# A nanobody against an MGMT family protein from Propioniciclava

The target is a Propioniciclava protein of the MGMT family, a group known for its role in repairing alkylated DNA. The sequence used here may be just one domain of it.

Target sequence: MPPEHADAIARVLLAVSVIPAGRVATYGDIGRVAGVGPRQVGAVLRDHDEREQGASVPWWRVLSASGTSPVLDAARPFWDAEGITVDASGRGCRLRAYRADPHQLAADYAAALTAGAAGPDGRGVTLS

The site combines helices and loops, with nonpolar side chains interspersed among charged ones. The binder is a 119-residue nanobody (VHH), numbered sequentially along the chain rather than by an antibody scheme.

Starting sequence: EVQLVESGGGLVQPGGSLRLSCAASGRTSSLSLMGWFRQAPGQEREFVALIFRRRGGTDYSDSAKGRFTISRDNAKNTVYLQMNSLKPEDTGVYFCAAINFTEDGLEYWGQGTQVTVSS

In silico complex, binder last:
């Protein structure tokens, strides 16, 4: 069993967990940080409590490449709490306004890995 | 393709308890989580609680923490919301939701069950 595959779920969940409140990332953004494709990111999120019993990750912050959410109605209360405004299309938000900086996301992910901090949850784990 | 049926709502006095149920049928194996949302008249729909399908991780709104408990019976494809210490501000229609996360993800909603907390 390759070591990289044994950790892929944990890498995706950690990458999602460091998206700051009020920001979003695409499946592709998470995939680049975690070293997997965007379809694998989606599969991990579908089953994401497998590694983190009793915790959730901020799934409402992960969007398609066009900034749309196929589960917008469920995401909306979390977006309202974080100040993410639905765009004119009614199906997502403006990525230009809300997308987490990909470089900073990668840096925060790397910092979370080296700190050995808490695993992924619905709260961000970024401390710097 | 997934159908959700809520039950267990009703009228209760402040401080009372209710247990809501949400039975899921259809293609439930692809669901990521199920949860409860509520909406009072004239208000936006608000998150209450969720539970993840596989290992049962839970999350609660601030207003629900300590008073409400979400649980599941996977054999029956049913999720429950135990609501204790109810307050008038808990009044509203409670909707069950089920979500499949992916780029092609889908969300499913029940028709809602009324909860009224009044003296």
């Amino acid at each position: 069993m390759p070591p990289e595959h044994a950790d892929a779920i944990a890498r995706v969940l950690l990458a999602v967990s460091v998206i700051p409140a009020g920001r979003v990332a695409t499946y592709g953004d998470i995939g680049r940080v975690a070293g997997v494709g965007p379809r694998q990111v989606g599969a991990v999120l579908r089953d994401h409590d497998e590694r983190e019993q009793g915790a959730s990750v901020p799934w409402w912050r992960v969007l398609s490449a066009s900034g749309t959410s196929p589960v917008l109605d469920a995401a909306r209360p979390f977006w309202d709490a974080e100040g993410i405004t639905v765009d004119a299309s009614g199906r997502g938000c403006r990525l230009r306004a809300y997308r987490a900086d990909p470089h900073q996301l990668a840096a925060d992910y790397a910092a979370a890995l080296t700190a050995g901090a808490a695993g992924p949850d619905g709260r961000g784990v970024t401390l710097s | 393709e997934v159908q959700l049926v809520e039950s267990g709502g009703g009228l209760v006095q402040p401080g009372g308890s209710l247990r809501l149920s949400c039975a899921a049928s259809g293609r439930t194996s692809s669901l990521s989580l199920m949860g409860w949302f509520r909406q009072a008249p004239g208000q936006e729909r608000e998150f209450v609680a969720l539970i993840f399908r596989r290992r049962g991780g839970t999350d609660y709104s601030d207003s629900a923490k300590g008073r409400f408990t979400i649980s599941r019976d996977n054999a029956k494809n049913t999720v429950y919301l135990q609501m204790n210490s109810l307050k008038p501000e808990d009044t509203g229609v409670y909707f069950c939701a089920a979500i499949n996360f992916t780029e092609d993800g889908l969300e499913y909603w029940g028709q809602g069950t009324q909860v009224t907390v009044s003296s």

At the outset, the binder's CDR1 meets target Arg46 and Trp59, and CDR2 lies against the loop carrying His48 and Asp49. CDR3 reaches from target Tyr27 to the Val71–Ala74 stretch, while framework aromatics cover Ala74, Pro77 and Phe78.

All structures and binding outcomes here are computational estimates, and none has been measured. Each round mutates the parent sequence, meaning the best design so far, and is compared with it. Mutations are always in the binder.

## The Val71–Ala74 stretch and Asp49

Round 1 makes Glu107→Asp in CDR3. The glutamate rests against target Val71 and Asp73 and hydrogen-bonds to the backbone of Asp73 and Ala74, despite sharing Asp73's negative charge. The variant's predicted affinity sinks below that of the parent sequence. No reliable bound structure emerges. Aspartate keeps the charge but is one carbon shorter, so it may fall short of those backbone groups.

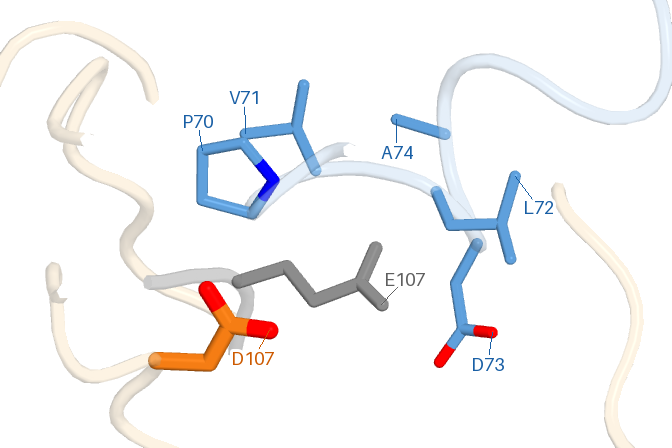
Glu107→Asp beside target Val71, Asp73 and Ala74, with the old side chain in gray, the new one in orange and target residues in blue. Each close-up shows one of several predicted models, with close polar atoms joined by dashes; the text counts only contacts that most of the models share.

Round 2 tries Ile99→Tyr, at a CDR3 residue that sits against target Val71 and Ala74. Compared with the parent sequence, this binder shows a predicted loss of affinity. Its placement on the target is uncertain. A rigid ring with a polar tip plausibly fits poorly against this small nonpolar patch.

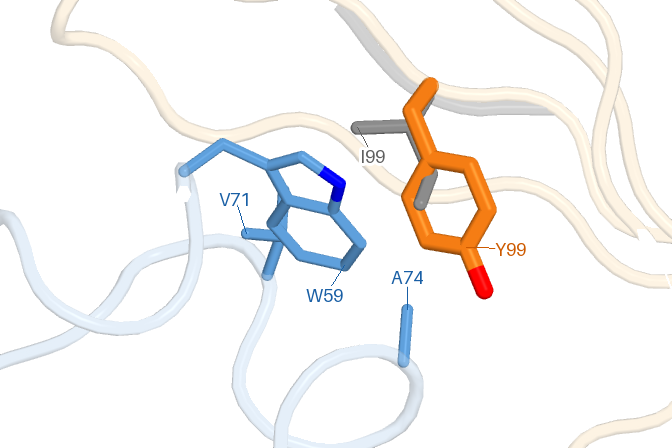
Ile99→Tyr laid onto the earlier design's pose, near target Trp59, Val71 and Ala74.

Round 3 pairs Arg55→Lys/Gly105→Ile. Arg55, in CDR2, leans on target Asp49 and hydrogen-bonds to it through its own backbone, while Gly105 only grazes target Pro70 and Val71. With both mutations present, modelled binding appears diminished. The complex is too uncertain to read contacts from. Lysine retains the charge, and isoleucine adds bulk where the loop had a flexible glycine, but their effects cannot be separated.

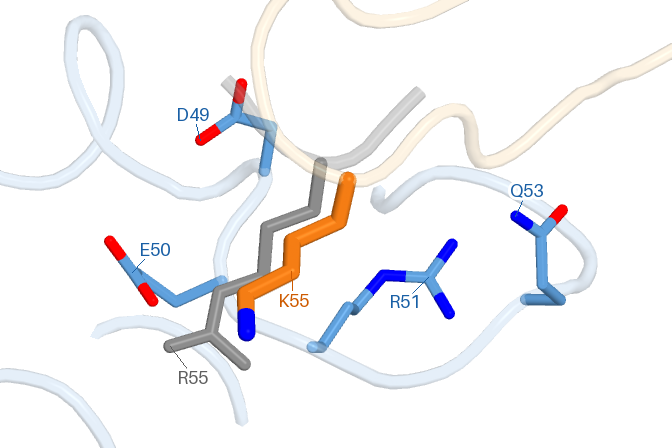
Arg55→Lys near target Asp49, Glu50 and Arg51.

Round 4 makes Ile99→Val, again at the contact with target Val71 and Ala74. With valine in place, predicted binding falls. The model finds no convincing docked arrangement. Valine is just one methyl group smaller, so together with round 2 this suggests that the position needs reach as well as an aliphatic shape.

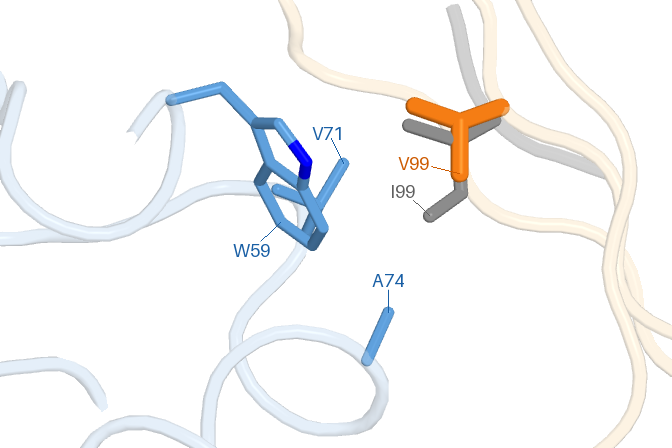
Ile99→Val laid onto the earlier design's pose, near target Trp59, Val71 and Ala74.

## CDR2 and the His48–Asp49 loop

Round 5 introduces Phe52→Val, replacing a ring that lies against target His48, Asp49 and Ser56. Computed affinity decreases relative to the parent sequence. The variant cannot be placed with confidence. A short, branched side chain probably cannot span the distance to this loop.

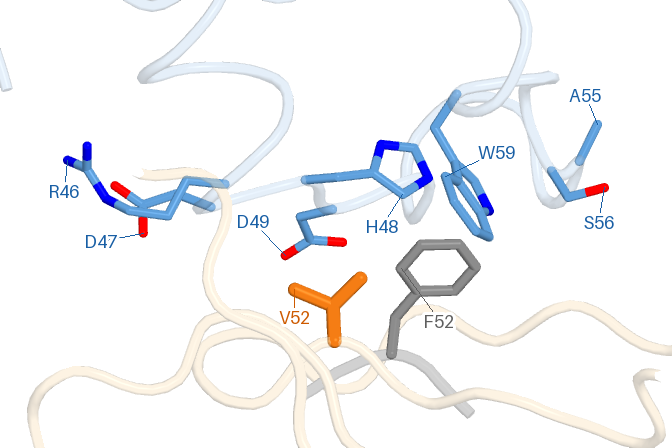
Phe52→Val among target His48, Asp49, Ser56 and Trp59.

Round 6 combines Arg55→Ser/Glu107→Asp, altering both the CDR2 contact with target Asp49 and the residue that bonds to the backbone of target Asp73 and Ala74. The variant's affinity is predicted to drop below the parent sequence's. Its binding mode is unresolved. Asp107 is already unfavorable alone, so this says little about serine at 55.

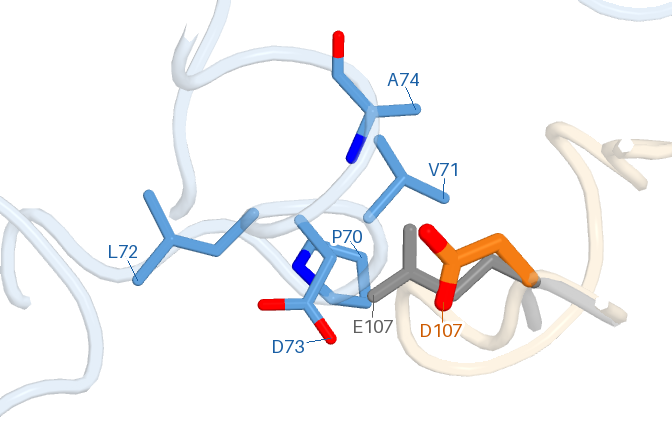
Glu107→Asp laid onto the earlier design's pose, beside target Val71, Asp73 and Ala74.

Round 7 tests Gly56→Tyr, where the glycine backbone hydrogen-bonds to target Asp49. Against the parent sequence, the binder shows a loss of computed affinity. There is no dependable model of the complex. Glycine permits backbone angles that other residues resist, so tyrosine may distort the CDR2 turn or simply crowd the target loop.

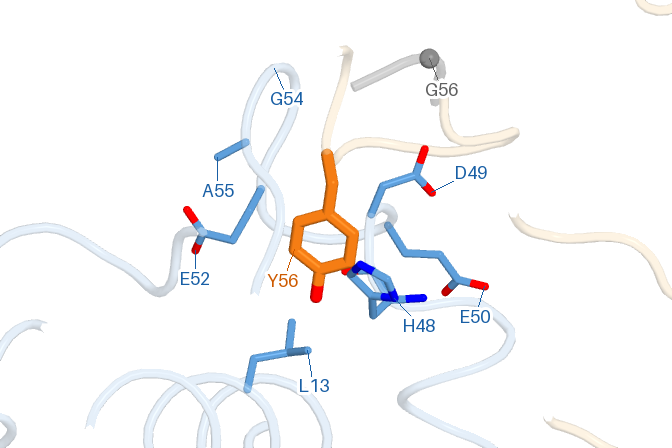
Gly56→Tyr laid onto the earlier design's pose, near target His48, Asp49 and Glu50.

Round 8 makes the single mutation Arg55→Asn at the neighboring contact with target Asp49. In its presence, predicted binding appears weaker. Again the docking is uncertain. Asparagine could still make a backbone hydrogen bond, so the cost may come from having less side chain to lay against the loop.

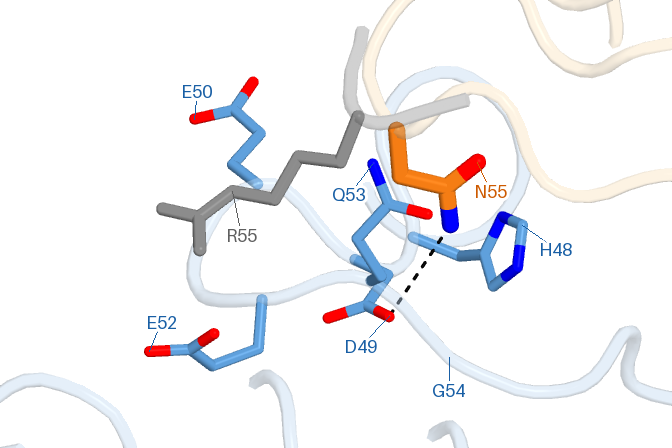
Arg55→Asn near target His48, Asp49 and Glu50.

None of these mutations is kept, and the starting design is still the parent sequence.

## Around Val71 and Trp59

Round 9 makes Leu106→Ser in CDR3, where the leucine only brushes target Val71. With serine in place, predicted binding rises sharply, and the variant becomes the parent sequence. Ser106 makes only glancing contact with target Pro70 and Val71. Elsewhere, binder Phe52 loses target His48, and binder Phe101 loses Arg46 and Val71. These contacts do not explain the gain. One possibility is that CDR3 settles better without a largely unused hydrophobic side chain.

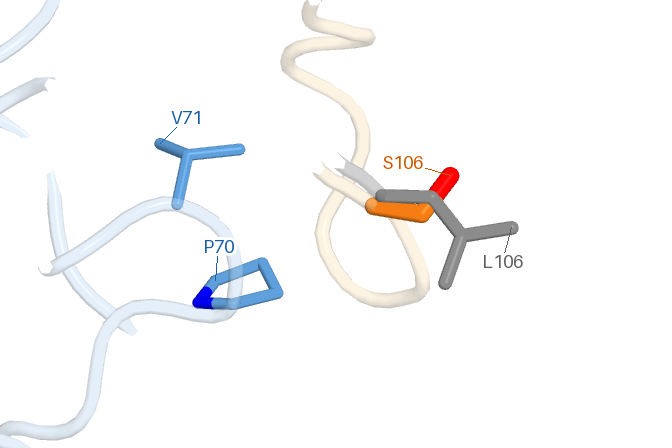
Leu106→Ser beside target Pro70 and Val71.

Round 10 pairs Ser32→Asn/Ile99→Leu. Ser32, in CDR1, touches target Arg46, and Ile99 now meets Trp59 as well as Val71 and Ala74. Computed affinity roughly matches the parent sequence, which is retained. Asn32 adds a hydrogen bond to the Arg46 backbone, and Leu99 keeps isoleucine's partners. Meanwhile, binder Leu33 leaves target Trp59, binder Arg54 leaves target Asp47, and binder Glu44 nears the like-charged target Asp80. Gains and losses may cancel.

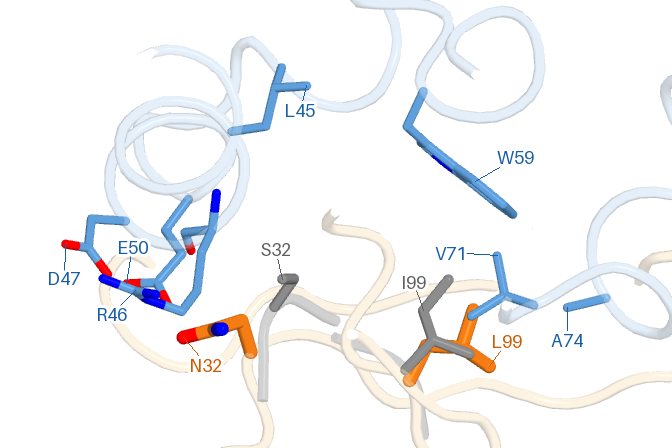
Ser32→Asn/Ile99→Leu with target Arg46, Trp59, Val71 and Ala74.

Round 11 makes Leu50→Ile/Asp59→Phe in CDR2. Binder Leu50 rests on target Trp59, and binder Asp59 hydrogen-bonds to target Ser56. The variant's modelled affinity slips below the parent sequence's, so the pair is dropped. Phe59 lies against target Gly54, Ser56 and Phe78 but cannot make the side-chain hydrogen bond, and Ile50 scarcely reaches Trp59. Binder Phe52 trades target Ser56 for Glu50, the binder's Arg55 backbone bonds to target Asp49, and binder Glu44 again approaches target Asp80. Looser packing at Trp59 could be responsible, though neither mutation is tested alone.

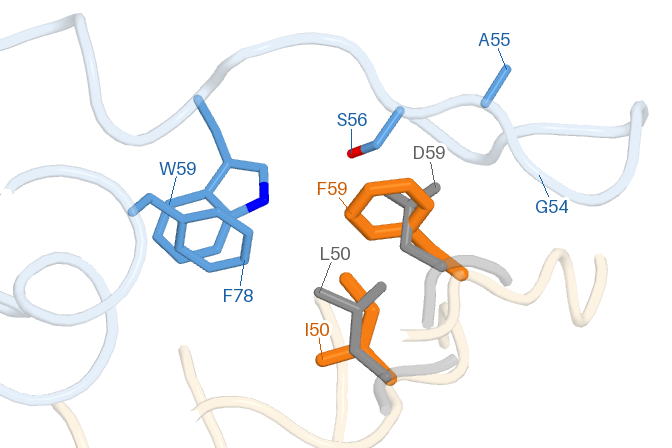
Leu50→Ile/Asp59→Phe with target Gly54, Ser56, Trp59 and Phe78.

Round 12 tries Phe101→Leu in CDR3. The ring sits against target Leu45 and Trp59, and the residue's backbone hydrogen-bonds to target Tyr27. Compared with the parent sequence, the binder shows a predicted gain in affinity, and Leu101 is carried forward. It keeps all those partners, so a smaller, more adaptable side chain may simply fit the space better. The bond from binder Asp59 to target Ser56 disappears, suggesting that it is dispensable.

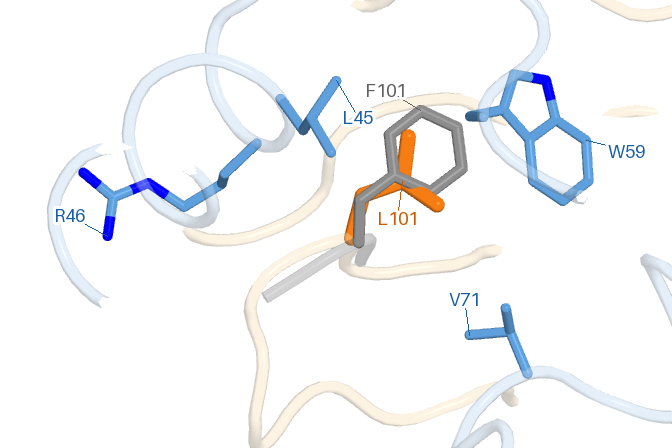
Phe101→Leu among target Leu45, Arg46, Trp59 and Val71.

Round 13 makes Phe52→Ser, at a ring that in this parent sequence contacts target His48, Asp49 and Ser56. With serine present, predicted binding appears greatly diminished, and Phe52 stays. No trustworthy complex is obtained. As with valine, a short side chain probably leaves a gap between CDR2 and the target.

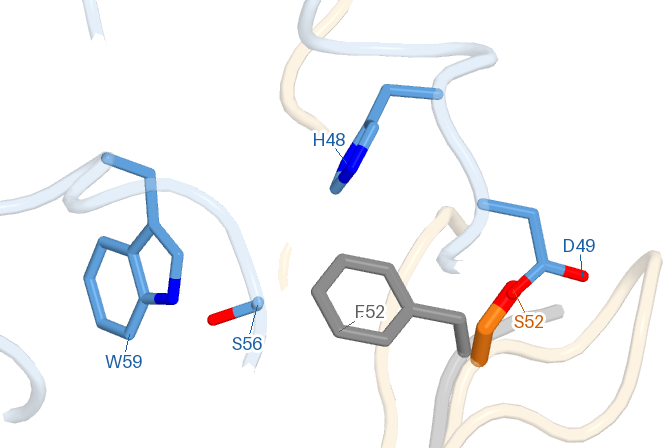
Phe52→Ser laid onto the earlier design's pose, near target His48, Asp49, Ser56 and Trp59.

Round 14 combines Ile99→Met/Ser106→Glu. Ile99 contacts target Trp59, Val71 and Ala74, while Ser106 skims Pro70 and Val71. With the pair in place, computed binding rises, and both mutations join the parent sequence. Each new residue keeps its predecessor's partners. Binder Leu50 gains contact with target Trp59 and binder Leu101 with Val71, while target Asp49 loses its contact with Phe52 and its hydrogen bonds to the backbone of binder Gly56 and Gly57. Flexible methionine may let the nonpolar cluster close more snugly, but the credit belongs to the pair.

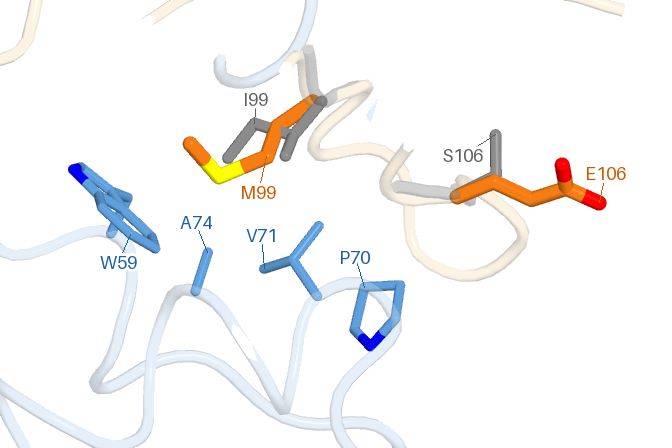
Ile99→Met/Ser106→Glu with target Trp59, Pro70, Val71 and Ala74.

## CDR2 at His48 and Glu50, CDR3 at Tyr27

Round 15 tests Phe52→Lys. The ring now touches target His48, Glu50, Ser56 and Trp59. Predicted affinity is about equal to that of the parent sequence, which stays unchanged. Lys52 keeps the His48 contact and hydrogen-bonds to the backbone of target Gly54. Its long carbon chain and new bond may make up for the missing ring, implying that reach matters more here than aromatic character.

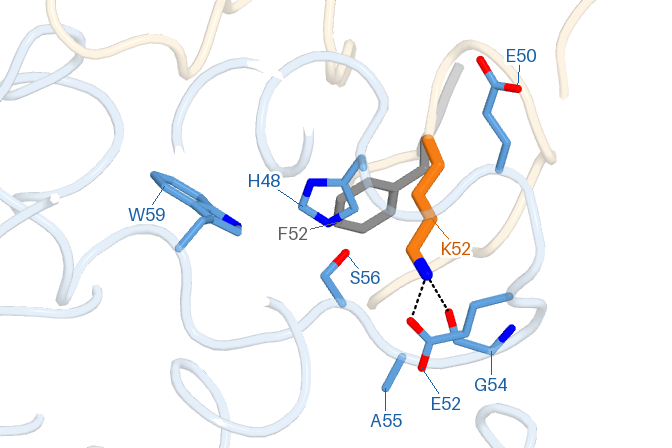
Phe52→Lys near target His48, Gly54, Ser56 and Trp59.

Round 16 makes Arg55→Tyr, with the arginine now lying along target Glu50 and Arg51. The variant's predicted affinity stays roughly level with the parent sequence, and Arg55 is retained. Tyr55 keeps both contacts, adds Glu52 and hydrogen-bonds to Glu50 through its backbone. In this setting, a large side chain seems to serve without a positive charge.

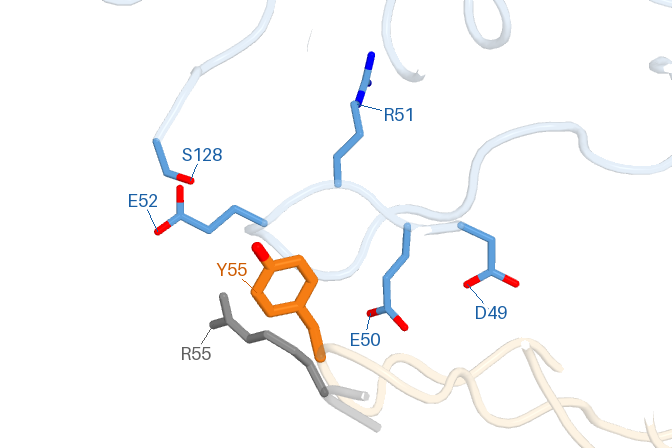
Arg55→Tyr beside target Glu50, Arg51 and Glu52.

Round 17 pairs Phe52→Leu/Glu103→Ser. Phe52 contacts target His48, Glu50, Ser56 and Trp59, and Glu103, in CDR3, lies against target Tyr27 and Ser64. Compared with the parent sequence, the binder shows a large predicted loss of affinity, and the pair is discarded. The nanobody shifts on the target, leaving Leu52 just grazing Asp49 and Ser103 without a stable partner. Binder Leu50 loses target Trp59, and binder Glu107 loses its bond to the target Leu72 backbone. Trimming both loops at once may leave too little to hold the orientation.

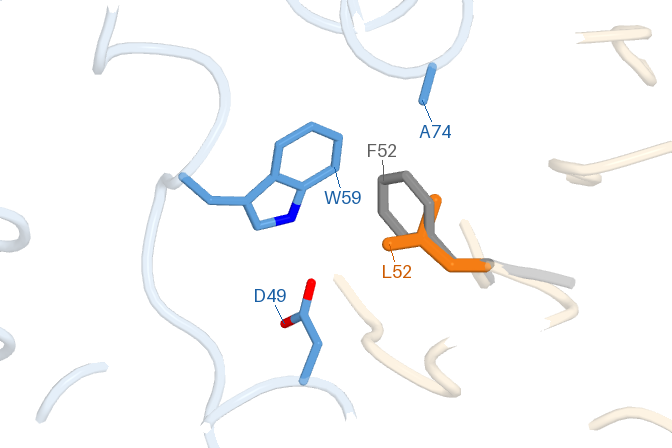
Phe52→Leu with the old binder laid onto the new pose, near target Asp49, Trp59 and Ala74.

Round 18 makes Phe52→Leu alone, replacing the same ring against target His48, Glu50, Ser56 and Trp59. Modelled binding appears essentially unaffected, and the parent sequence stands. Leu52 contacts His48, Asp49 and Ser56, while binder Asp59 touches target Ala55 and bonds to the Ser56 backbone. Leucine is evidently long enough. The loss in round 17 therefore points to Glu103→Ser, either by itself or in combination with Leu52.

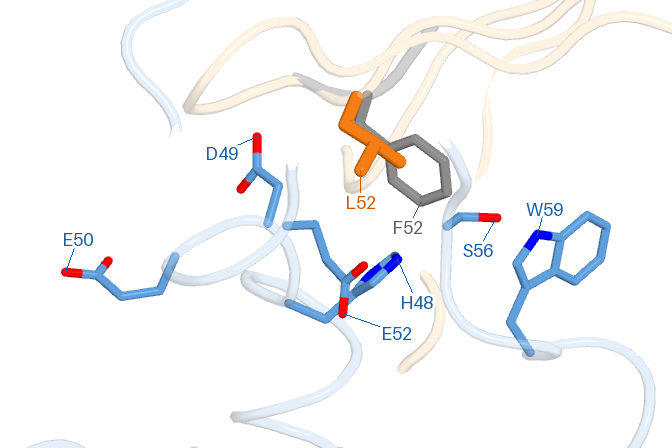
Phe52→Leu among target His48, Asp49, Ser56 and Trp59.

## The complete interface

The best design overall comes from round 14 and differs from the start by Ile99→Met/Phe101→Leu/Leu106→Glu. Its predicted binding is far better than the starting design's, and its interface is modelled with confidence.

Final sequence: EVQLVESGGGLVQPGGSLRLSCAASGRTSSLSLMGWFRQAPGQEREFVALIFRRRGGTDYSDSAKGRFTISRDNAKNTVYLQMNSLKPEDTGVYFCAAMNLTEDGEEYWGQGTQVTVSS

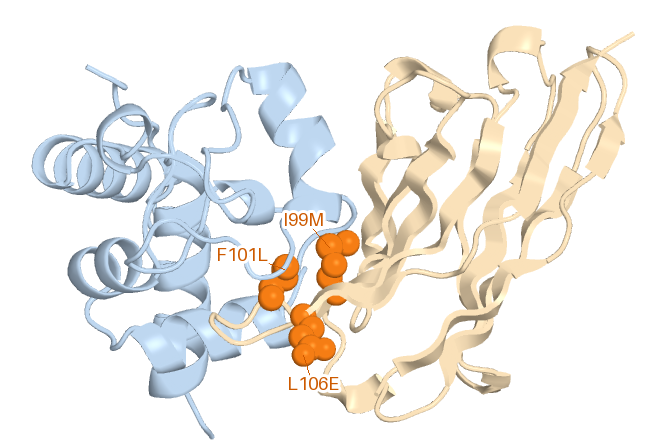
The whole final complex, with the target in pale blue, the binder in pale orange and the side chains that differ from the start as orange spheres.

## What the predictions favor

The predictions favor an aliphatic cluster around target Trp59 and Val71. Binder Leu33, Leu50, Met99 and Leu101 all meet the tryptophan. Position 101 does better with leucine than phenylalanine. Position 99 suits isoleucine or, in paired mutations, leucine or methionine, while valine and tyrosine are disfavored.

Around that cluster, CDR3 appears to need the reach of two glutamates. Glu107 bonds to the target backbone from Leu72 to Ala74, and shortening it to aspartate is unfavorable. Glu103 lies against target Tyr27 and Ser64 and is best kept long. At position 106, which hardly contacts the target, the models prefer a polar residue to leucine.

In CDR2, position 52 needs enough length to reach target His48: phenylalanine, leucine and lysine serve, whereas valine and serine fare poorly. Position 55 accommodates arginine or tyrosine, and position 56 favors glycine over tyrosine. The final model also includes binder Ser32 against target Arg46, a salt bridge from binder Arg54 to target Asp49, and framework Phe37, Phe47 and Trp109 over the target helix from Asp73 to Phe78, although no round isolates their contributions. Overall, the predictions argue against shortening side chains that only just reach the target and against adding bulky rings at positions 56 and 99.